# Nanobody recognition of a hemerythrin domain-containing protein

The target was a hemerythrin domain-containing protein from an uncultured Jatrophihabitans species.

Target sequence: MSEYEITSLVMTEHDSFRRAFADLGEADDLEKAWGELADRLEVHAVAEERLFYPVLADEADDGVADGKAAVREHNDIRQAVRAVADHEPGADSWWAAVGQAQQVNGDHMAEEEREFIPEFKEAVDSERRDELGLEWLKLHDEHEHAAGLTGDDADPQTVVDTDAPV

Starting nanobody, numbered sequentially along the chain: QVQLVESGGGLVRPGGSLRLSCAASGSIQKIDLMGWYRQAPGKQRELVARIIFPGLILYADSVKGRFTISRDNAKNAVYLQMNSLKPEDTAVYYCNAEDGIFLGESYWGQGTQVTVSS

Predicted structure:
């Protein structure tokens, strides 16, 4: 199985987030490290909203409902990430806010890995997953450091109504 | 450790051509991505061209149709053929390599100067 097809890329990126959260306390510049992680979380959410969930919505029996649920979870992550800015980096309250973002993101990643990724693989053949994987990598390069992204909540209905990218 | 060595920079007139080369050495067993970035004085480093396995090639809009990236896997080398050069292409060009998607390390060369001037 190609390690560059979209579902494998999602799984690898999830592992990178687990590592980044775990390593955050070892960072030399905590504010910079957190900002970089937050940017990566937003790029990941946008990539799923443009490349994964529109396809799931079109192809899987429960894809519309699952896509809407996932976008609401992305917005919960965005809210948790934004809340970190209310606290002084490194303070106990800041770490509590980061911990909340970690938990919300972790729960969402686990649901994707357990339910939505298997559903996607069942509905979408390997050739199409390879093509979506190329688009995934392209999107990440185009939005390095979340360039051009606002971080605003996404509308679940708009995402599932989006035309499939390939 | 991966070391990247660039070559091929220089001074050229508008409309001219240059070919940049970058060779990777060291612990190069798993280099998935190679490419070129550039940085003009007072500007941020920007992507020029990149090769990503499995065969994805990305170009900055400003160089599409003029620049061609290629990779020689046997030599662990990447090349940038630059045609129809313009003064705005003047920059230090950096080779980049990454040894894994999302979890890999990024390696950079020291850069080679390209100057496009009358």
């Amino acid at each position: 199985m190609s390690e560059y097809e979209i579902t494998s890329l999602v799984m690898t990126e999830h592992d990178s987030f687990r590592r980044a959260f775990a390593d955050l306390g070892e960072a030399d510049d905590l504010e910079k490290a957190w900002g970089e992680l937050a940017d990566r979380l937003e790029v990941h959410a946008v990539a799923e909203e443009r490349l994964f969930y529109p396809v799931l919505a079109d192809e899987a029996d429960d894809g519309v409902a699952d896509g809407k649920a996932a976008v609401r979870e992305h917005n919960d992550i965005r809210q948790a990430v934004r809340a970190v800015a209310d606290h002084e980096p490194g303070a106990d309250s800041w770490w509590a806010a980061v911990g909340q973002a970690q938990q919300v993101n972790g729960d969402h990643m686990a649901e994707e890995e357990r339910e939505f990724i298997p559903e996607f693989k069942e509905a979408v053949d390997s050739e199409r997953r390879d093509e979506l994987g190329l688009e995934w990598l392209k999107l990440h390069d185009e939005h390095e450091h979340a360039a051009g992204l606002t971080g605003d909540d996404a509308d679940p209905q708009t995402v599932v109504d989006t035309d499939a990218p390939v | 450790q991966v070391q990247l060595v660039e070559s091929g920079g220089g001074l050229v007139r508008p409309g001219g051509s240059l070919r940049l080369s970058c060779a990777a050495s060291g612990s190069i067993q798993k280099i998935d991505l190679m490419g070129w970035y550039r940085q003009a004085p007072g500007k941020q480093r920007e992507l020029v061209a990149r090769i990503i396995f499995p065969g994805l090639i990305l170009y900055a809009d400003s160089v599409k149709g003029r620049f061609t990236i290629s990779r020689d896997n046997a030599k662990n080398a990447v090349y940038l053929q630059m045609n129809s050069l313009k003064p705005e292409d003047t920059a230090v060009y950096y080779c980049n390599a990454e040894d894994g998607i999302f979890l890999g390390e990024s390696y950079w060369g020291q850069g080679t100067q390209v100057t496009v001037s009358s």

All structures and outcomes here were computed rather than measured, with each effect judged from a predicted model of the interface.

## The CDR3 tip and the contacts around target Tyr4

The first step combined K30R, F53L, I101F and F102Y, and ranked far worse than the starting design. Binder Lys30 had grazed target Glu3, Phe53 and Ile101 had rested against target Tyr4, and Phe102 had nestled among target Leu9, Thr12, Glu13, Trp136 and His140. The variant could not be placed reliably on the target, and no single mutation could be blamed.

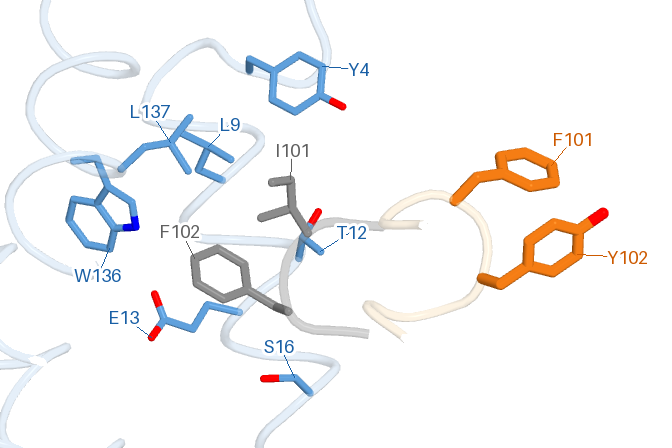
F102Y and I101F are overlaid on the earlier pose near target Tyr4, Leu9 and Trp136, with old side chains gray, new ones orange and target residues blue. Here and below, any dashes link polar atoms that lie close in one sampled model; some don't hold up in repeat predictions, and the text doesn't count them.

With D32I, L56N, I101S and F102Y, again made on the starting design, predicted binding was greatly reduced. Binder Asp32 had touched target Tyr4 while lying near the like charge of target Glu3, and binder Leu56 had made no lasting contact. Making positions 101 and 102 more polar may have cost nonpolar contact, but no dependable pose emerged to show it.

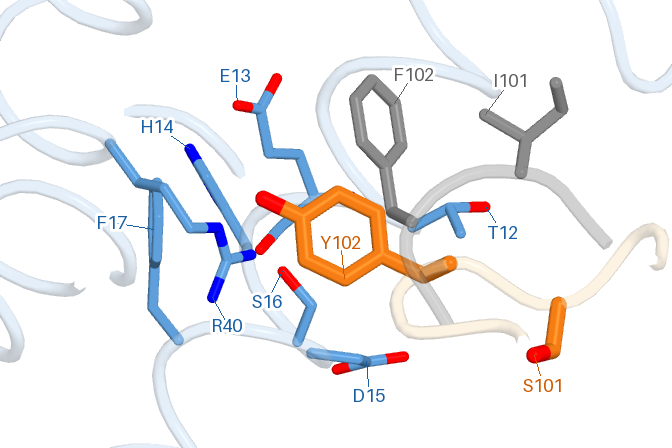
F102Y and I101S are overlaid on the earlier pose near target Thr12, Glu13, Ser16 and Phe17.

F102D alone also ranked far worse, leaving no credible model of the complex. The binder's phenyl ring had occupied a site lined by target Leu9, Trp136 and His140. Aspartate would fill little of that space, give up favorable hydration and bring a negative charge toward target Glu13, all plausible reasons for the loss.

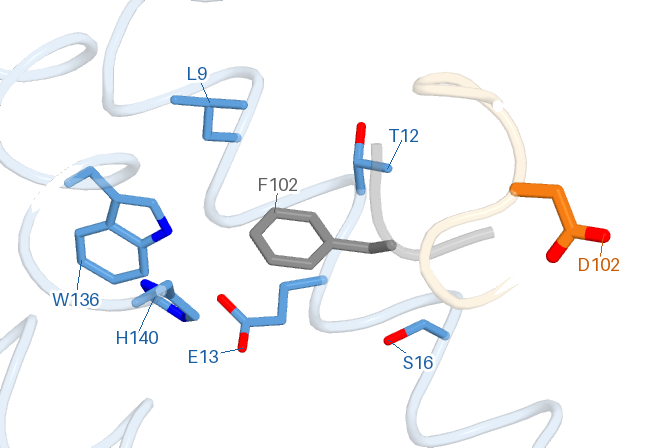
F102D is overlaid on the earlier pose among target Leu9, Thr12, Glu13, Trp136 and His140.

The next step, F53L, L56F, I101R and F102H, sharply reduced predicted binding, so the starting sequence remained the best design so far. The binder's contacts with target Tyr4 and the Trp136 site were again altered together, and the pose became uncertain. Little could be learned about any one mutation, including the ring added at position 56.

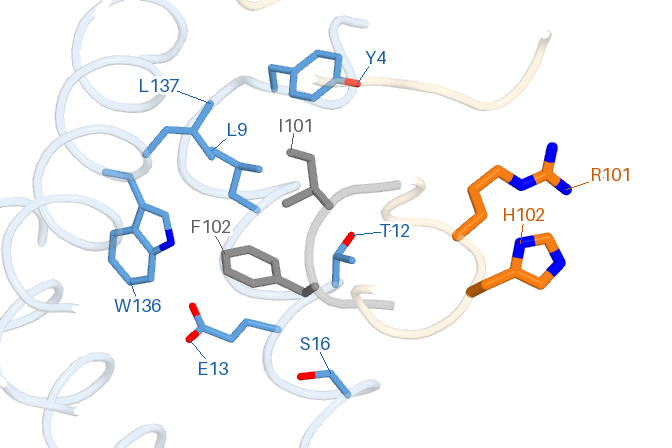
F102H and I101R are overlaid on the earlier pose near target Tyr4, Glu13, Trp136 and Leu137.

## CDR2 and the neighboring loops

L56Y greatly improved predicted binding and gave a new best design so far. Where leucine had found no stable partner, binder Tyr56 lay against target Leu134, Leu137, Lys138 and Asp141. It also formed hydrogen bonds with Asp141 and with the backbone of Leu137 and Lys138. A broad ring with a polar tip probably suited this helix, which offered both greasy surface and hydrogen-bonding groups. The gain came even though binder Leu58 lost touch with target Lys138.

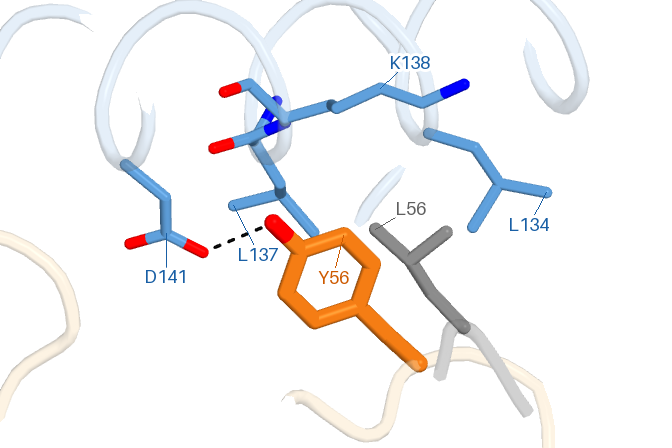
L56Y is shown with target Leu134, Leu137, Lys138 and Asp141.

Added to the Tyr56 design, G55R ranked worse and was dropped. Binder Gly55 had only brushed target Leu134, whereas arginine formed a salt bridge with target Asp130. Binder Ile101 gained contact with target Leu9, but binder Phe53 came away from target Tyr4. Glycine permits backbone angles that other residues adopt poorly, so strain in the loop may have outweighed the new ion pair.

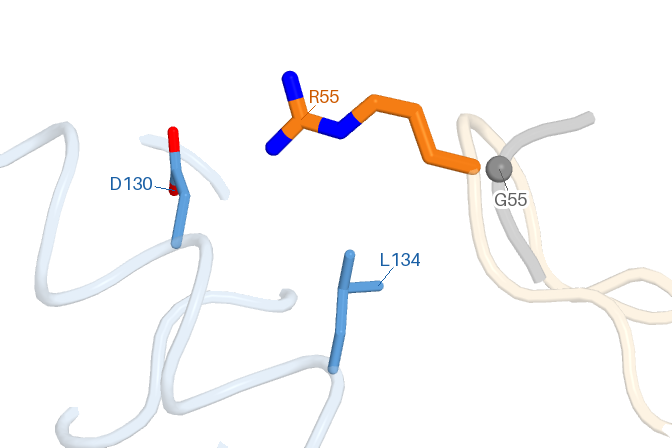
G55R is shown with target Asp130 and Leu134.

Predicted binding was essentially unchanged by Q29T, which was not kept. Neither glutamine nor threonine at this CDR1 position engaged the target consistently, so exchanging one neutral polar side chain for another probably mattered little.

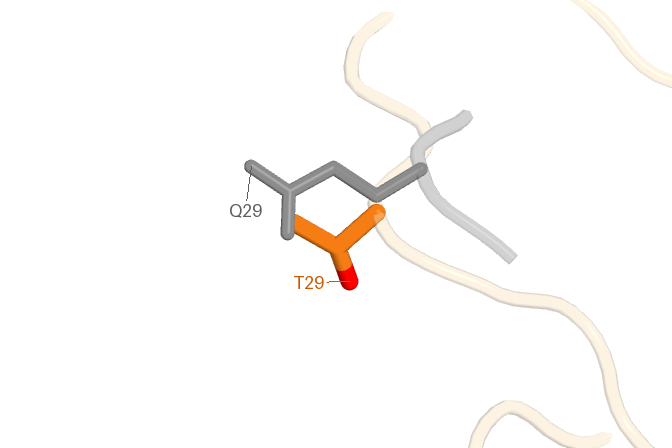
Q29T is shown with no target residue near enough to be drawn.

The combination D32V, F53Y, L58Y and G100K ranked better, and all of it was carried into the best design so far. Binder Val32 gave up the aspartate's hydrogen bond to target Tyr4 but removed a negative charge near target Glu3. Binder Tyr53 only skimmed Tyr4, where phenylalanine had contacted target Met1, Tyr4 and Leu134. Binder Tyr58 kept the leucine's contact with target Asp141 and extended it to Glu142, while the new Lys100 sat near the like charge of target Arg19.

The nanobody framework also joined in: Tyr37 touched and hydrogen-bonded to target Glu144, and Leu47 met target Asp141. A salt bridge from binder Lys30 to target Glu3 disappeared. Broader coverage around Asp141 may have paid for the losses, although no individual mutation could be credited.

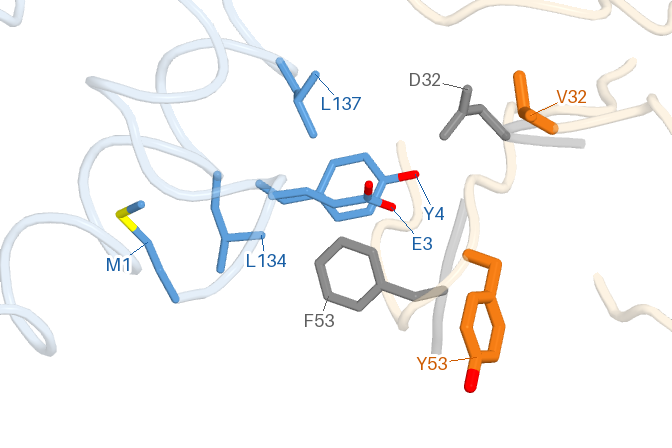
F53Y and D32V are shown with target Met1, Glu3, Tyr4, Leu134 and Leu137.

When G55R was tried on this newer design, predicted binding was greatly reduced. Neither glycine nor arginine held a target contact here, and the pose shifted. Binder Val32 and Leu33 moved onto target Tyr4, and binder Tyr56 reached target Met1. Meanwhile binder Tyr37 lost target Glu144, and binder Arg50 no longer pressed against target Asp141. Ranking worse with or without a salt bridge, arginine seemed to fit this loop less well than glycine.

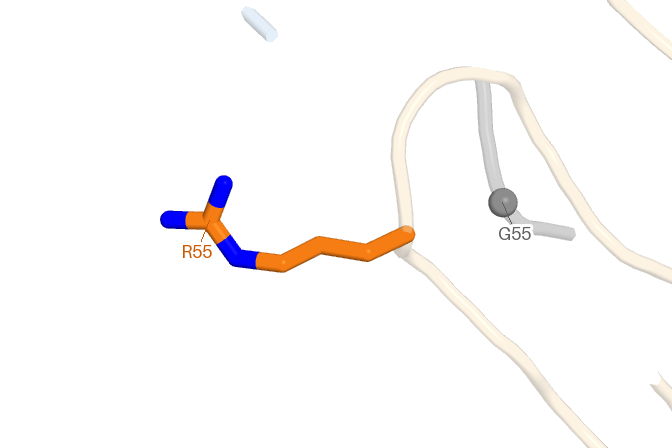
G55R is shown in the newer design, with no target residue near enough to be drawn.

## CDR3 and the acidic patch around target Asp141

L103H ranked far worse than the best design so far, and no trustworthy pose was found. Binder Leu103 had lain against target Ser16, Phe17 and Arg40. Leucine can fit against an aromatic ring and the hydrocarbon stem of arginine, whereas the flat, polar histidine may have matched that surface poorly.

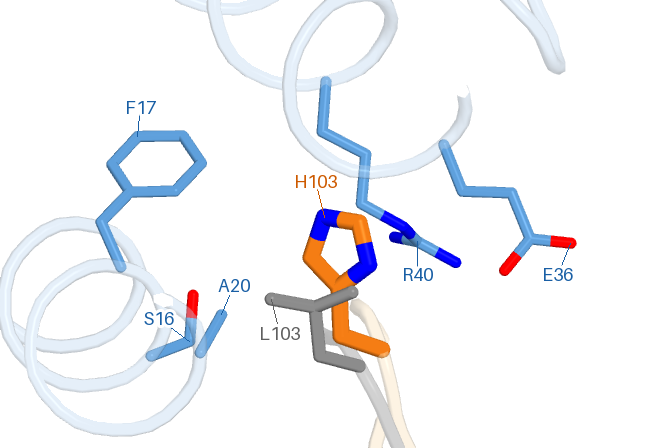
L103H is overlaid on the earlier pose near target Ser16, Phe17, Ala20, Glu36 and Arg40.

E98K improved predicted binding and became part of the best design so far. Direct contacts did not explain this, since neither binder Glu98 nor Lys98 held on to the target. The target is rich in acidic residues, so reversing a negative charge may have helped from a distance. An effect on the shape of CDR3 was also possible.

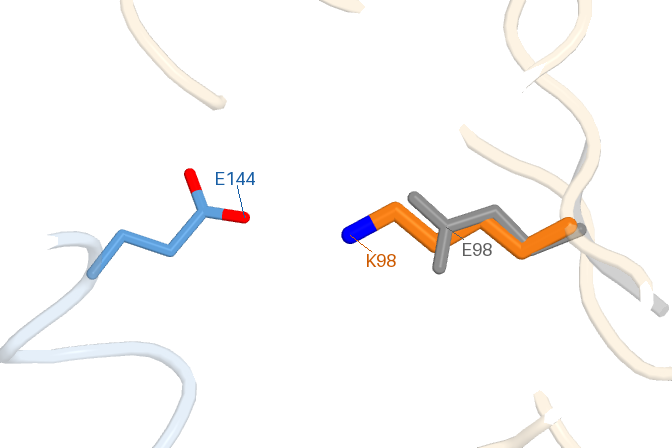
E98K is shown with target Glu144.

Together, R50Q, Y58F, K98R and F102Y ranked far worse and left the binding mode unresolved. Binder Arg50 had formed salt bridges with target Asp141 and Glu144, which neutral glutamine could not reproduce. Binder Tyr58, beside target Asp141 and Glu142, lost its hydroxyl, while Phe102 gained one and position 98 stayed positive. The removed charge and the altered ring at 102 were both plausible causes, but their effects could not be separated.

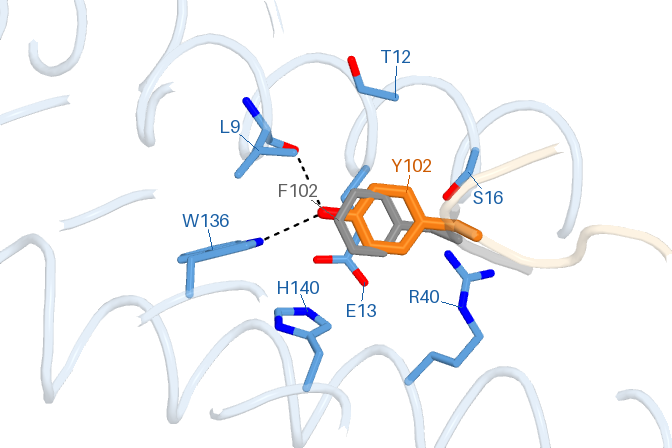
F102Y is shown with target Leu9, Thr12, Glu13, Trp136 and His140.

On its own, F102H caused a large fall in predicted binding. The nanobody took a different pose, in which His102 had no persistent contact, abandoning the phenylalanine's site among target Leu9, Thr12, Glu13, Trp136 and His140. Aromatic character alone was apparently insufficient. Taken with F102D, this suggested a need for a ring that was both large enough and nonpolar.

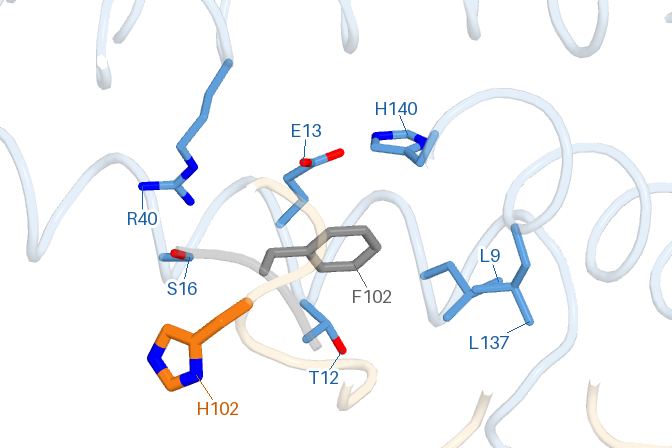
F102H is shown with target Leu9, Thr12, Glu13, Leu137 and His140.

## CDR2 between target Tyr4 and Leu137

Predicted binding was much reduced by I52H. Binder Ile52 had spanned target Tyr4 and Leu137. Histidine kept Leu137 and hydrogen-bonded to target Asp141, but no longer reached Tyr4. Binder Tyr56 also lost its hydrogen bonds to Asp141 and to the backbone of Leu137 and Lys138. The new polar ring may have competed with the tyrosine or displaced it, giving up more than it added.

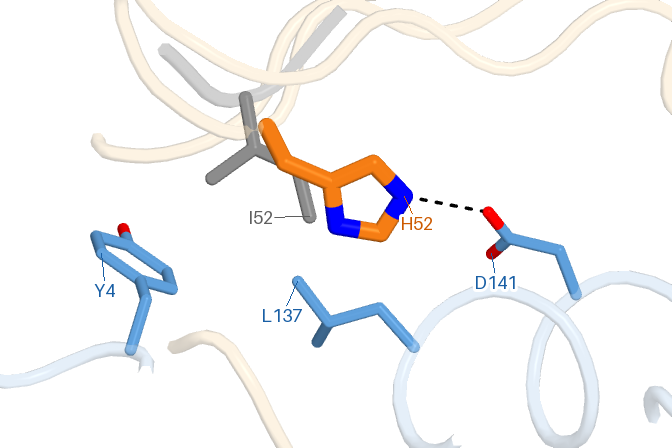
I52H is shown with target Tyr4, Leu137 and Asp141.

Y56M ranked far worse, and the pose moved. Binder Met56 lay against target Tyr4, Asp130 and Leu134, without the tyrosine's hydrogen bonds or its hold on Leu137, Lys138 and Asp141. Binder Tyr37 switched its hydrogen bond from target Glu144 to Asp141, and binder Leu47 lost Asp141. New contacts from binder Val32 to target Tyr4 and binder Tyr53 to target Ser2 did not compensate. Like the original leucine, methionine lacked the ring and hydroxyl that seemed to secure this loop.

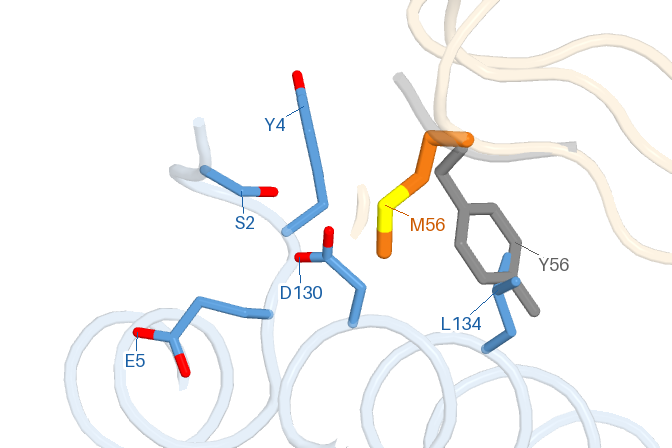
Y56M is shown with the old binder overlaid on the new pose, near target Tyr4, Asp130 and Leu134.

With Y53L, predicted binding was again strongly reduced. In the best design so far, binder Tyr53 sat against target Tyr4, whereas leucine made only glancing contact with Glu3 and Tyr4. Binder Tyr56 also lost its hydrogen bond to the backbone of target Lys138, Tyr58 lost target Glu142, and Leu103 lost target Phe17. These scattered losses suggested that an aromatic ring at 53 helped seat the whole nanobody.

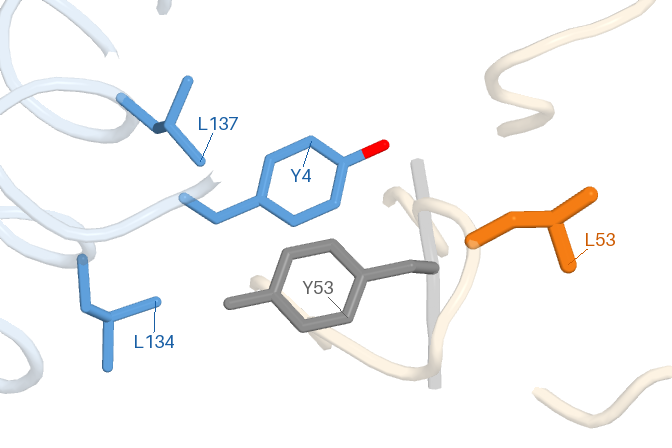
Y53L is shown with target Tyr4, Leu134 and Leu137.

## The interface as a whole

The best design overall carried D32V, F53Y, L56Y, L58Y, E98K and G100K. It ranked far better than the start, and its interface was predicted with confidence.

Its sequence: QVQLVESGGGLVRPGGSLRLSCAASGSIQKIVLMGWYRQAPGKQRELVARIIYPGYIYYADSVKGRFTISRDNAKNAVYLQMNSLKPEDTAVYYCNAKDKIFLGESYWGQGTQVTVSS

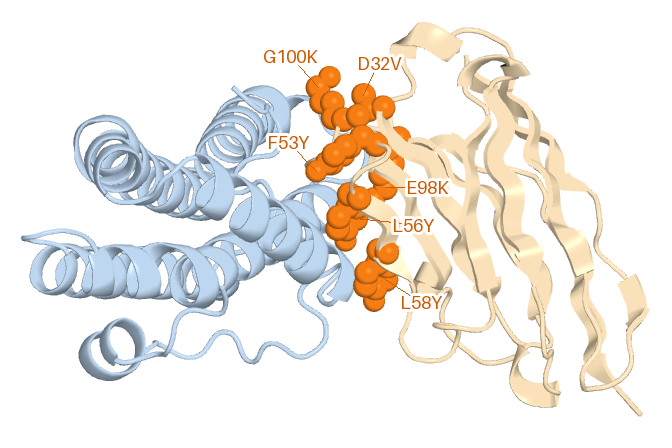
The final complex is shown with the target pale blue, the binder pale orange and the side chains that differ from the start as orange spheres.

In CDR3, the predictions favored nonpolar side chains: Phe102 in the site by target Leu9, Trp136 and His140, and Leu103 against target Phe17 and Arg40. In CDR2, they favored Tyr56 for combining surface contact with hydrogen bonds along the target helix from Leu134 to Asp141. Target Tyr4 was best met by an aromatic residue at binder position 53 and the branched Ile52, with Ile101 alongside, though that position was never changed alone.

Around target Asp141, Glu142 and Glu144, the favored design presented Arg50, Tyr58 and the framework residues Tyr37 and Leu47, whose separate contributions were not isolated. Lysine was preferred to glutamate at binder position 98, despite making no direct contact.

The predictions argued against aspartate or histidine at 102, histidine at 52 or 103, leucine at 53, leucine or methionine at 56, and arginine in place of Gly55. Tyrosine at 102 appeared only in poorly ranked combinations, so it remained suspect. A new salt bridge or hydrogen bond was not favored when it came at the expense of contacts that already seated the nanobody.